The target was a DUF6894 domain-containing protein from Methylobacterium.

Target sequence: MARYRFHATNGYAFVLDAVGRDVRRPERLTRRAVEVAESVMEELDDQEDWSEWSVTVHDLSGRRVLVQPFVSRAGGASQAA

Starting minibinder sequence: RLLDLAAEVEKVQAENKGKGKPIIKVRFYKNGKPVKFDTDSVERALDAVAERFLEALRKKAKELTAEVEMEDENGKKVEVTMTFIFLQ

Predicted structure:
């Protein structure tokens, strides 16, 4: 189990996750990131254009380990490695 | 550091009796204009203002403004305004 921060951003605006969330299995990071994106879109209103937003996932040392777009286009099943 | 910040934020949020955490929005400005940063640089900026950030959480502040040094896309150091909005 490790803790990761899940920030949301379009490059100039950020929704910060200062505490992070515990994730037992690293393969669940993508699913957790999608949940974060959905929560941000729900809580911050639909007036934003979310198509340029992504969740960036960082371990507590600050290393970015995953980037998950808010809006999956045309087969979001591509390998995210 | 970032590990210490996460623990300190948990303490502050527990002291605020909240299971709910505020939504924290951040933007960066130089000379009043928005600027783009890589998320790694944003993590470093948060660490640099950690004490002020924690104080703002303790006070249940609605916003915080701090000046920080960041790296632009070219790795050049720039001083910018980091603004936080705390949404319930």
């Amino acid at each position: 189990m490790a803790r990761y921060r899940f920030h949301a951003t379009n490059g100039y605006a950020f929704v910060l996750d200062a505490v992070g969330r515990d994730v037992r299995r690293p393969e669940r990071l993508t699913r957790r990131a999608v949940e974060v994106a959905e929560s941000v879109m729900e809580e911050l209103d639909d007036q934003e254009d979310w198509s340029e937003w992504s969740v960036t996932v960082h371990d507590l040392s600050g290393r970015r380990v995953l980037v998950q777009p808010f809006v999956s286009r045309a087969g979001g099943a591509s390998q995210a490695a | 550091r970032l590990l210490d910040l996460a623990a300190e934020v948990e303490k502050v949020q527990a002291e605020n009796k909240g299971k709910g955490k505020p939504i924290i929005k951040v933007r960066f400005y130089k000379n009043g204009k928005p600027v783009k940063f890589d998320t790694d640089s944003v993590e470093r900026a948060l660490d640099a203002v950690a004490e002020r950030f924690l104080e703002a959480l303790r006070k249940k502040a609605k916003e915080l403004t701090a000046e920080v040094e960041m790296e632009d896309e070219n790795g050049k150091k720039v001083e910018v305004t980091m603004t936080f909005i705390f949404l319930q």

All structures and binding effects described here were predicted by computation, and none is an experimental finding.

## Candidate 1: positions 9 and 53

The binder was mutated from V to D at position 9, in its first helix, and from F to V at position 53, in its second. V9 had rested against target A18 and V19, and F53 against target A18. The modeled complex suggested that the pair greatly loosened binding relative to the starting design. Neither new residue held a steady contact with the target, and the binder shifted. A carboxylate facing a nonpolar loop, the lost aromatic bulk, or both may have been responsible.

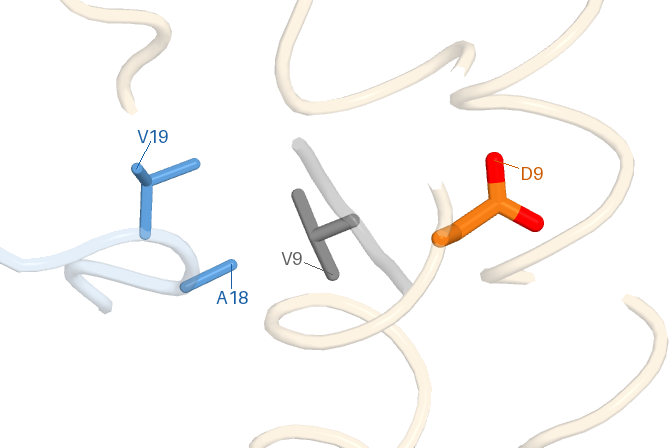
V to D at position 9 near target A18 and V19, with the old side chain gray, the new one orange and target residues blue. Only one of the repeated predictions is pictured each time, with dashes for its possible hydrogen bonds; the text counts only contacts that most of the models share.

## Candidate 2: position 46

The mutation L to I at position 46 altered a second-helix residue that lay against target L16. Predicted affinity fell sharply, and the starting design was retained. Isoleucine still reached target L16, so the contacts did not explain the loss.

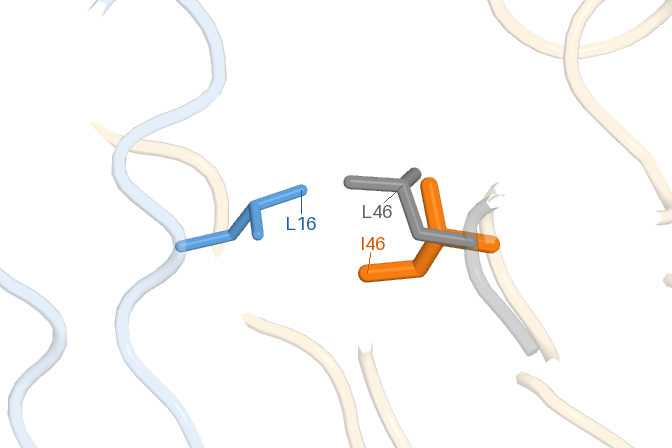
L to I at position 46, beside target L16.

## Candidate 3: positions 26 and 43

V to I at position 26 was combined with E to F at position 43. In the first strand, V26 had formed a backbone hydrogen bond with target F14 and touched target L16. In the second helix, E43 had hydrogen-bonded to target H7 and leaned on target H7 and H58. The predicted outcome for target engagement was an improvement, and both mutations were carried forward.

I26 kept the backbone bond, with its side chain now against target F14. F43 gave up the hydrogen bond but met target H7, F14 and H58, while binder F37 gained contact with target G11, Y12 and A13. A phenyl ring plausibly suited this aromatic patch, although neither mutation could be credited alone.

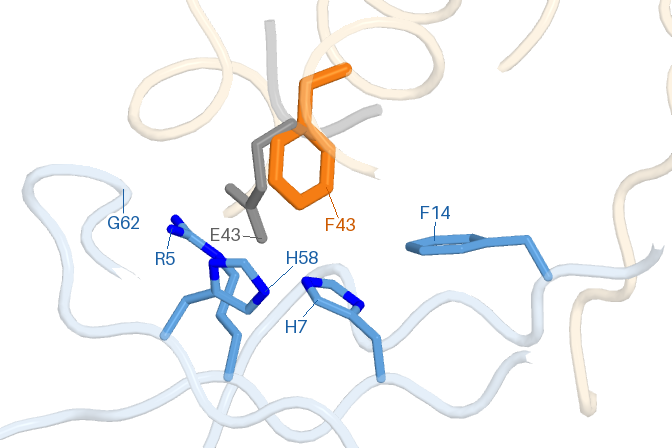
E to F at position 43, with target residues including H7, F14 and H58.

## Candidate 4: positions 24 and 37

This candidate carried I to L at position 24 and F to L at position 37. Strand residue I24 had engaged target L16 through both backbone and side chain. Loop residue F37 had made a backbone hydrogen bond to target G11 and covered the stretch from there to F14. Modeling suggested much looser binding than for the best design so far. No reliable binding geometry emerged, so the loss could not be traced to either leucine.

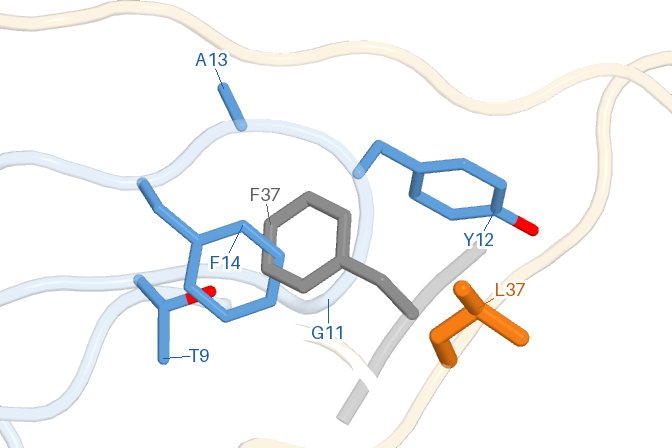
F to L at position 37, with target T9 and G11 through F14.

## Candidate 5: position 46

L to I at position 46 recurred, now alongside I26 and F43, again replacing a leucine that touched target L16. Predicted affinity stayed about the same, and the mutation was not kept. The contact with target L16 persisted. The contrast with candidate 2 implied that the cost of this substitution depended on the surrounding binder sequence.

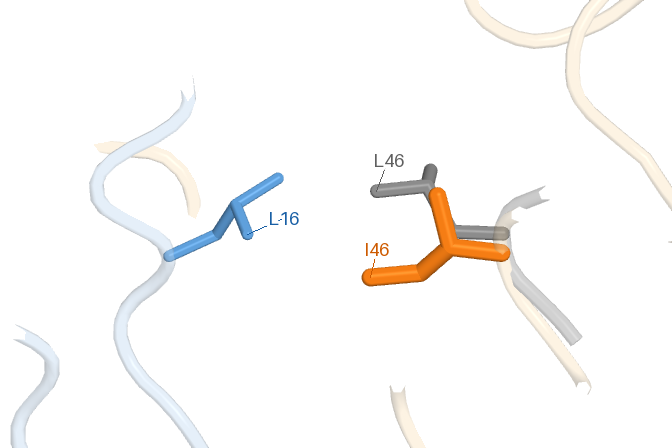
L to I at position 46, shown with target L16.

## Candidate 6: positions 9 and 37

V to W at position 9 accompanied F to Q at position 37. V9 had contacted target A18 and V19, while F37 had lain along target G11 through F14. The computed outcome was a large loss of engagement against the best design so far. W9 reached only target A18, and Q37 retained just the backbone bond to target G11 and contact with target F14. The side chain of binder I24 also left target L16. Tryptophan may have been too bulky, but its effect could not be separated from that of the polar glutamine.

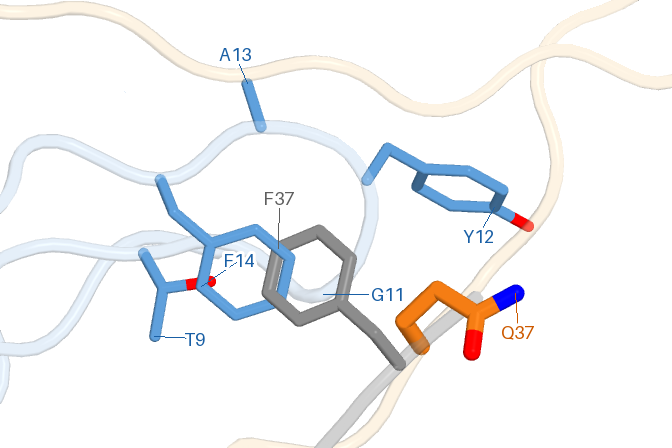
F to Q at position 37, with target T9 and G11 through F14.

## Candidate 7: positions 10 and 24

The mutations were E to F at position 10 and I to D at position 24. E10, in the first helix, had formed a salt bridge with target R3 and touched target V19; I24 had paired with target L16. The model suggested that binding loosened greatly and could not place the binder with confidence. Removing the salt bridge and introducing a charge beside a leucine were both plausible causes.

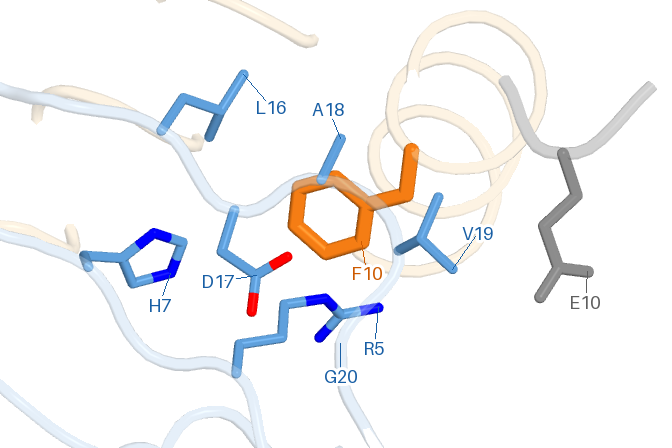
E to F at position 10, overlaid on the earlier design's pose, with target R5, H7 and L16 through G20.

## Candidate 8: position 9

V to L at position 9 enlarged the residue facing target A18 and V19. Predicted affinity went down, and valine was retained. Leucine preserved both contacts, but binder L3 parted from target L60 and binder F53 from target L16. The longer side chain may have nudged the helices, consistent with a site suited to a compact nonpolar residue.

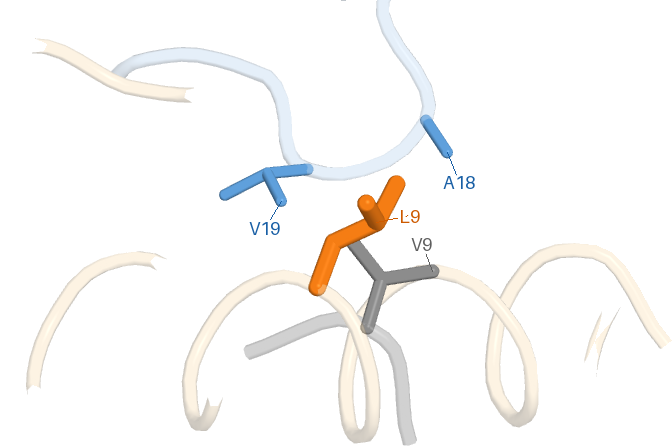
V to L at position 9, beside target A18 and V19.

## Candidate 9: positions 10 and 26

E to F at position 10 was paired with I to Y at position 26. E10 had engaged target R3 and V19, and I26 had met target F14 through backbone and side chain. The predicted result was a severe loss of engagement relative to the best design so far. No dependable arrangement of the complex was obtained. Tyrosine might have crowded the paired strands, although the missing salt bridge offered another explanation.

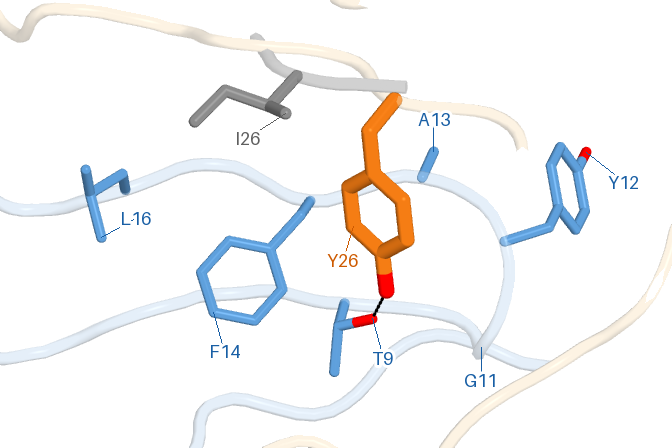
I to Y at position 26, with target residues including F14 and L16.

## Candidate 10: position 37

F to I at position 37 removed the ring that had spanned target G11 through F14. The modeled complex suggested essentially unchanged binding, and phenylalanine stayed. I37 kept only the backbone bond to target G11, but binder F28 gained a backbone bond to target Y12 and contacts with target Y12 and A13. This rearrangement may have compensated for the ring.

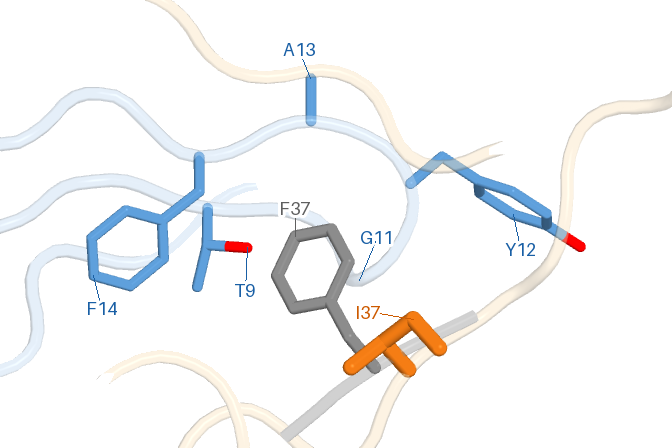
F to I at position 37, with target T9 and G11 through F14.

## Candidate 11: positions 28 and 42

This candidate combined F to L at position 28 with V to L at position 42. Strand residue F28 had only grazed target Y12, whereas helix residue V42 had sat against target F14. Predicted affinity dropped below that of the best design so far. Both leucines reproduced those contacts, but binder L3 lost target L60 and binder P34 lost target Y12. Altered packing within the binder, from either mutation, may have spread to the interface.

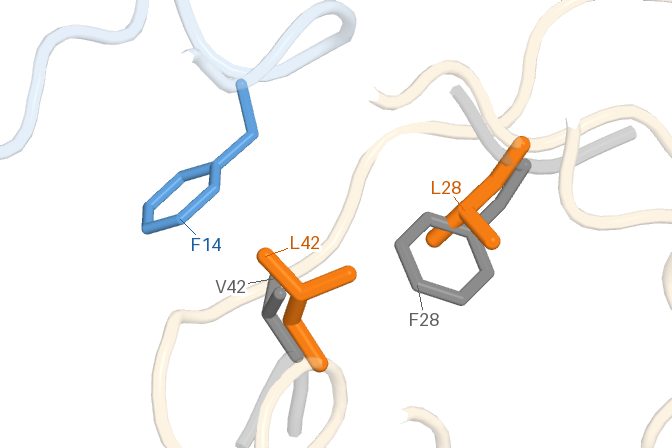
V to L at position 42 and F to L at position 28, with target F14.

## Candidate 12: position 25

K to I at position 25 replaced a first-strand lysine that had merely brushed target A13, F14 and L44. Computed engagement improved, making this the best design so far. I25 settled against target L44, although binder T39 lost contact with target F14. A hydrophobic side chain probably made a better partner for the target leucine than a charged one.

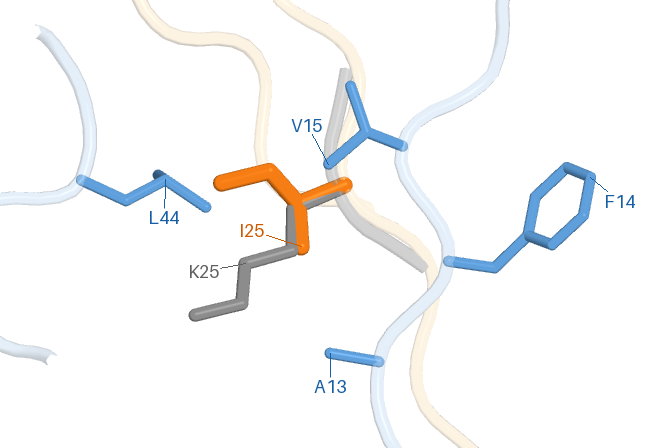
K to I at position 25, with target A13, F14, V15 and L44.

## Candidate 13: position 25

I to M at position 25 exchanged the isoleucine adjoining target L44 for an unbranched residue. Modeling indicated no appreciable change in binding, and isoleucine was kept. Methionine touched target A13 and L44, and binder T39 regained target F14. Nonpolar character seemed to matter more here than exact shape.

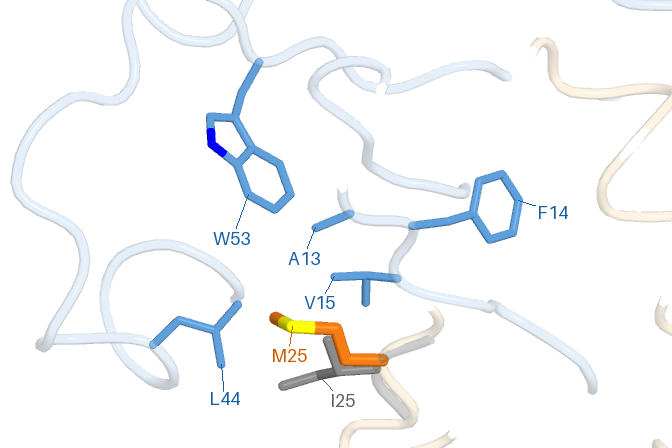
I to M at position 25, with target residues including A13, L44 and W53.

## Candidate 14: positions 3 and 23

L to V at position 3 came with I to M at position 23. L3, in the first helix, had contacted target L60, and I23, in the first strand, target E43. Predicted affinity went up, and both mutations were adopted. V3 only skimmed target R5 and L60, whereas M23 reached target V15 and V40 as well as E43. Binder T39 also recovered target F14. Methionine's reach toward two valines offered a likely explanation, though it was not tested alone.

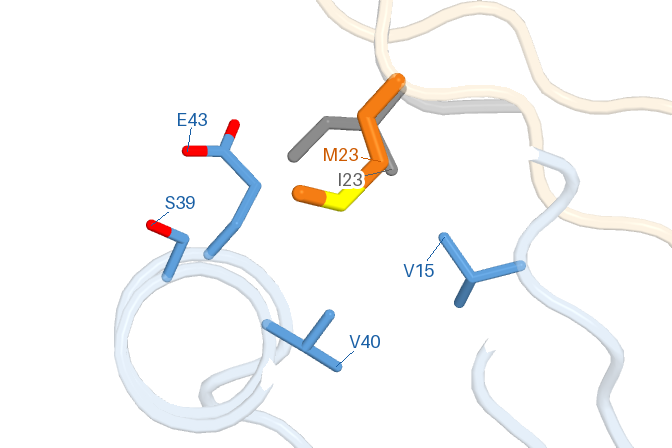
I to M at position 23, with target V15, S39, V40 and E43.

## Candidate 15: position 3

V to K at position 3 placed a charge where valine had lightly touched target R5 and L60. The predicted outcome was essentially no change in engagement, so valine remained. Lysine made only glancing contact with target R5, while binder R27 gained a salt bridge to target D46 without evident benefit. Position 3 appeared peripheral enough to tolerate either residue.

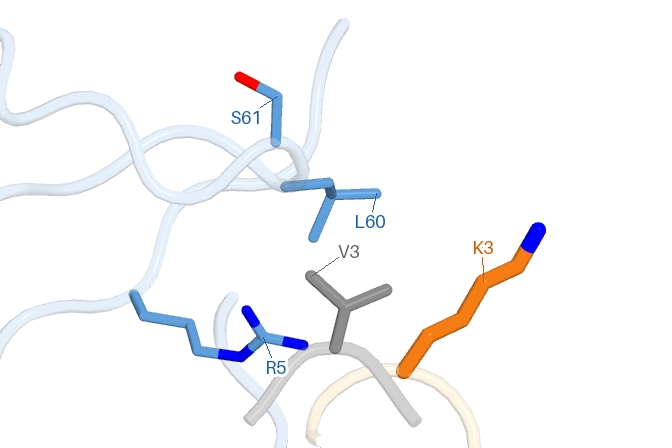
V to K at position 3, with target R5, L60 and S61.

## Candidate 16: position 63

E to S at position 63 altered a second-strand residue that had no lasting contact with the target. The modeled complex suggested binding comparable to the best design so far, and the mutation was not adopted. Serine likewise stayed clear of the target, which probably explained its neutrality.

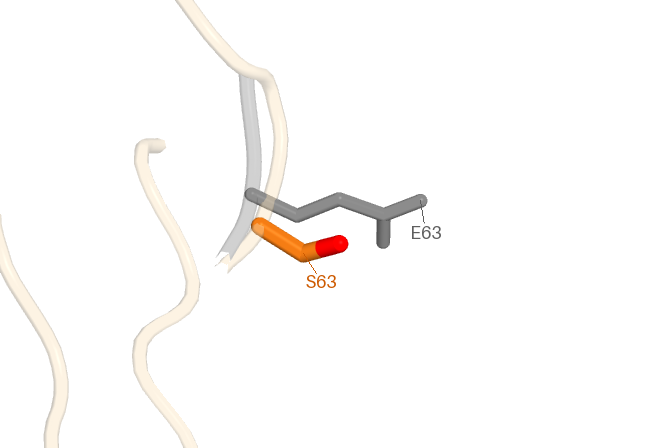
E to S at position 63, with no target residue near enough to be drawn.

## The resulting design and the target's preferences

The best design overall was candidate 14, which had acquired V3, M23, I25, I26 and F43. It was predicted to bind far better than the starting design, through a confidently modeled interface.

Final sequence: RLVDLAAEVEKVQAENKGKGKPMIIIRFYKNGKPVKFDTDSVFRALDAVAERFLEALRKKAKELTAEVEMEDENGKKVEVTMTFIFLQ

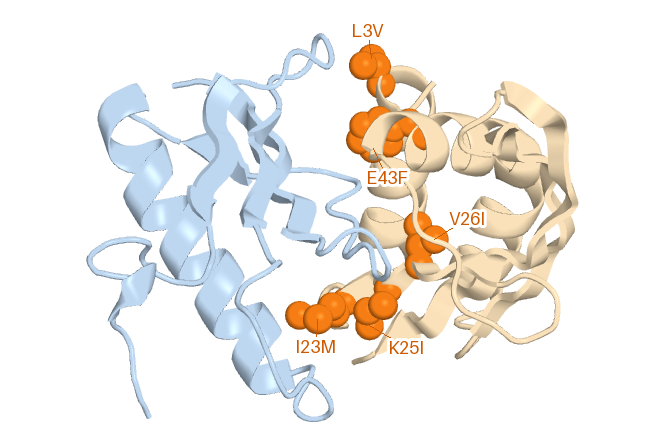
The final complex, with the target pale blue, the binder pale orange and side chains that differ from the start as orange spheres.

The predictions favored a binder whose backbone at positions 24, 26 and 37 hydrogen-bonded to target L16, F14 and G11, respectively, amid largely nonpolar side chains. The clearest single gain was a hydrophobic residue at position 25 against target L44, where isoleucine and methionine served comparably. Paired mutations supported methionine at 23 toward target V15 and V40, isoleucine at 26, and phenylalanine at 43 among target H7, F14 and H58. Binder V42, L46 and F53 completed the cover over target F14 and L16, while compact V9 faced target A18 and V19, and acidic E10 paired with target R3.

The predictions disfavored enlarging position 9 and, in one background, isoleucine at 46. They also weighed against aspartate at 9 or 24, phenylalanine at 10, tyrosine at 26, and paired leucines at 24 and 37 or at 28 and 42, although that evidence came only from double mutants. Lysine at 3, isoleucine at 37 and serine at 63 were tolerated without predicted gain.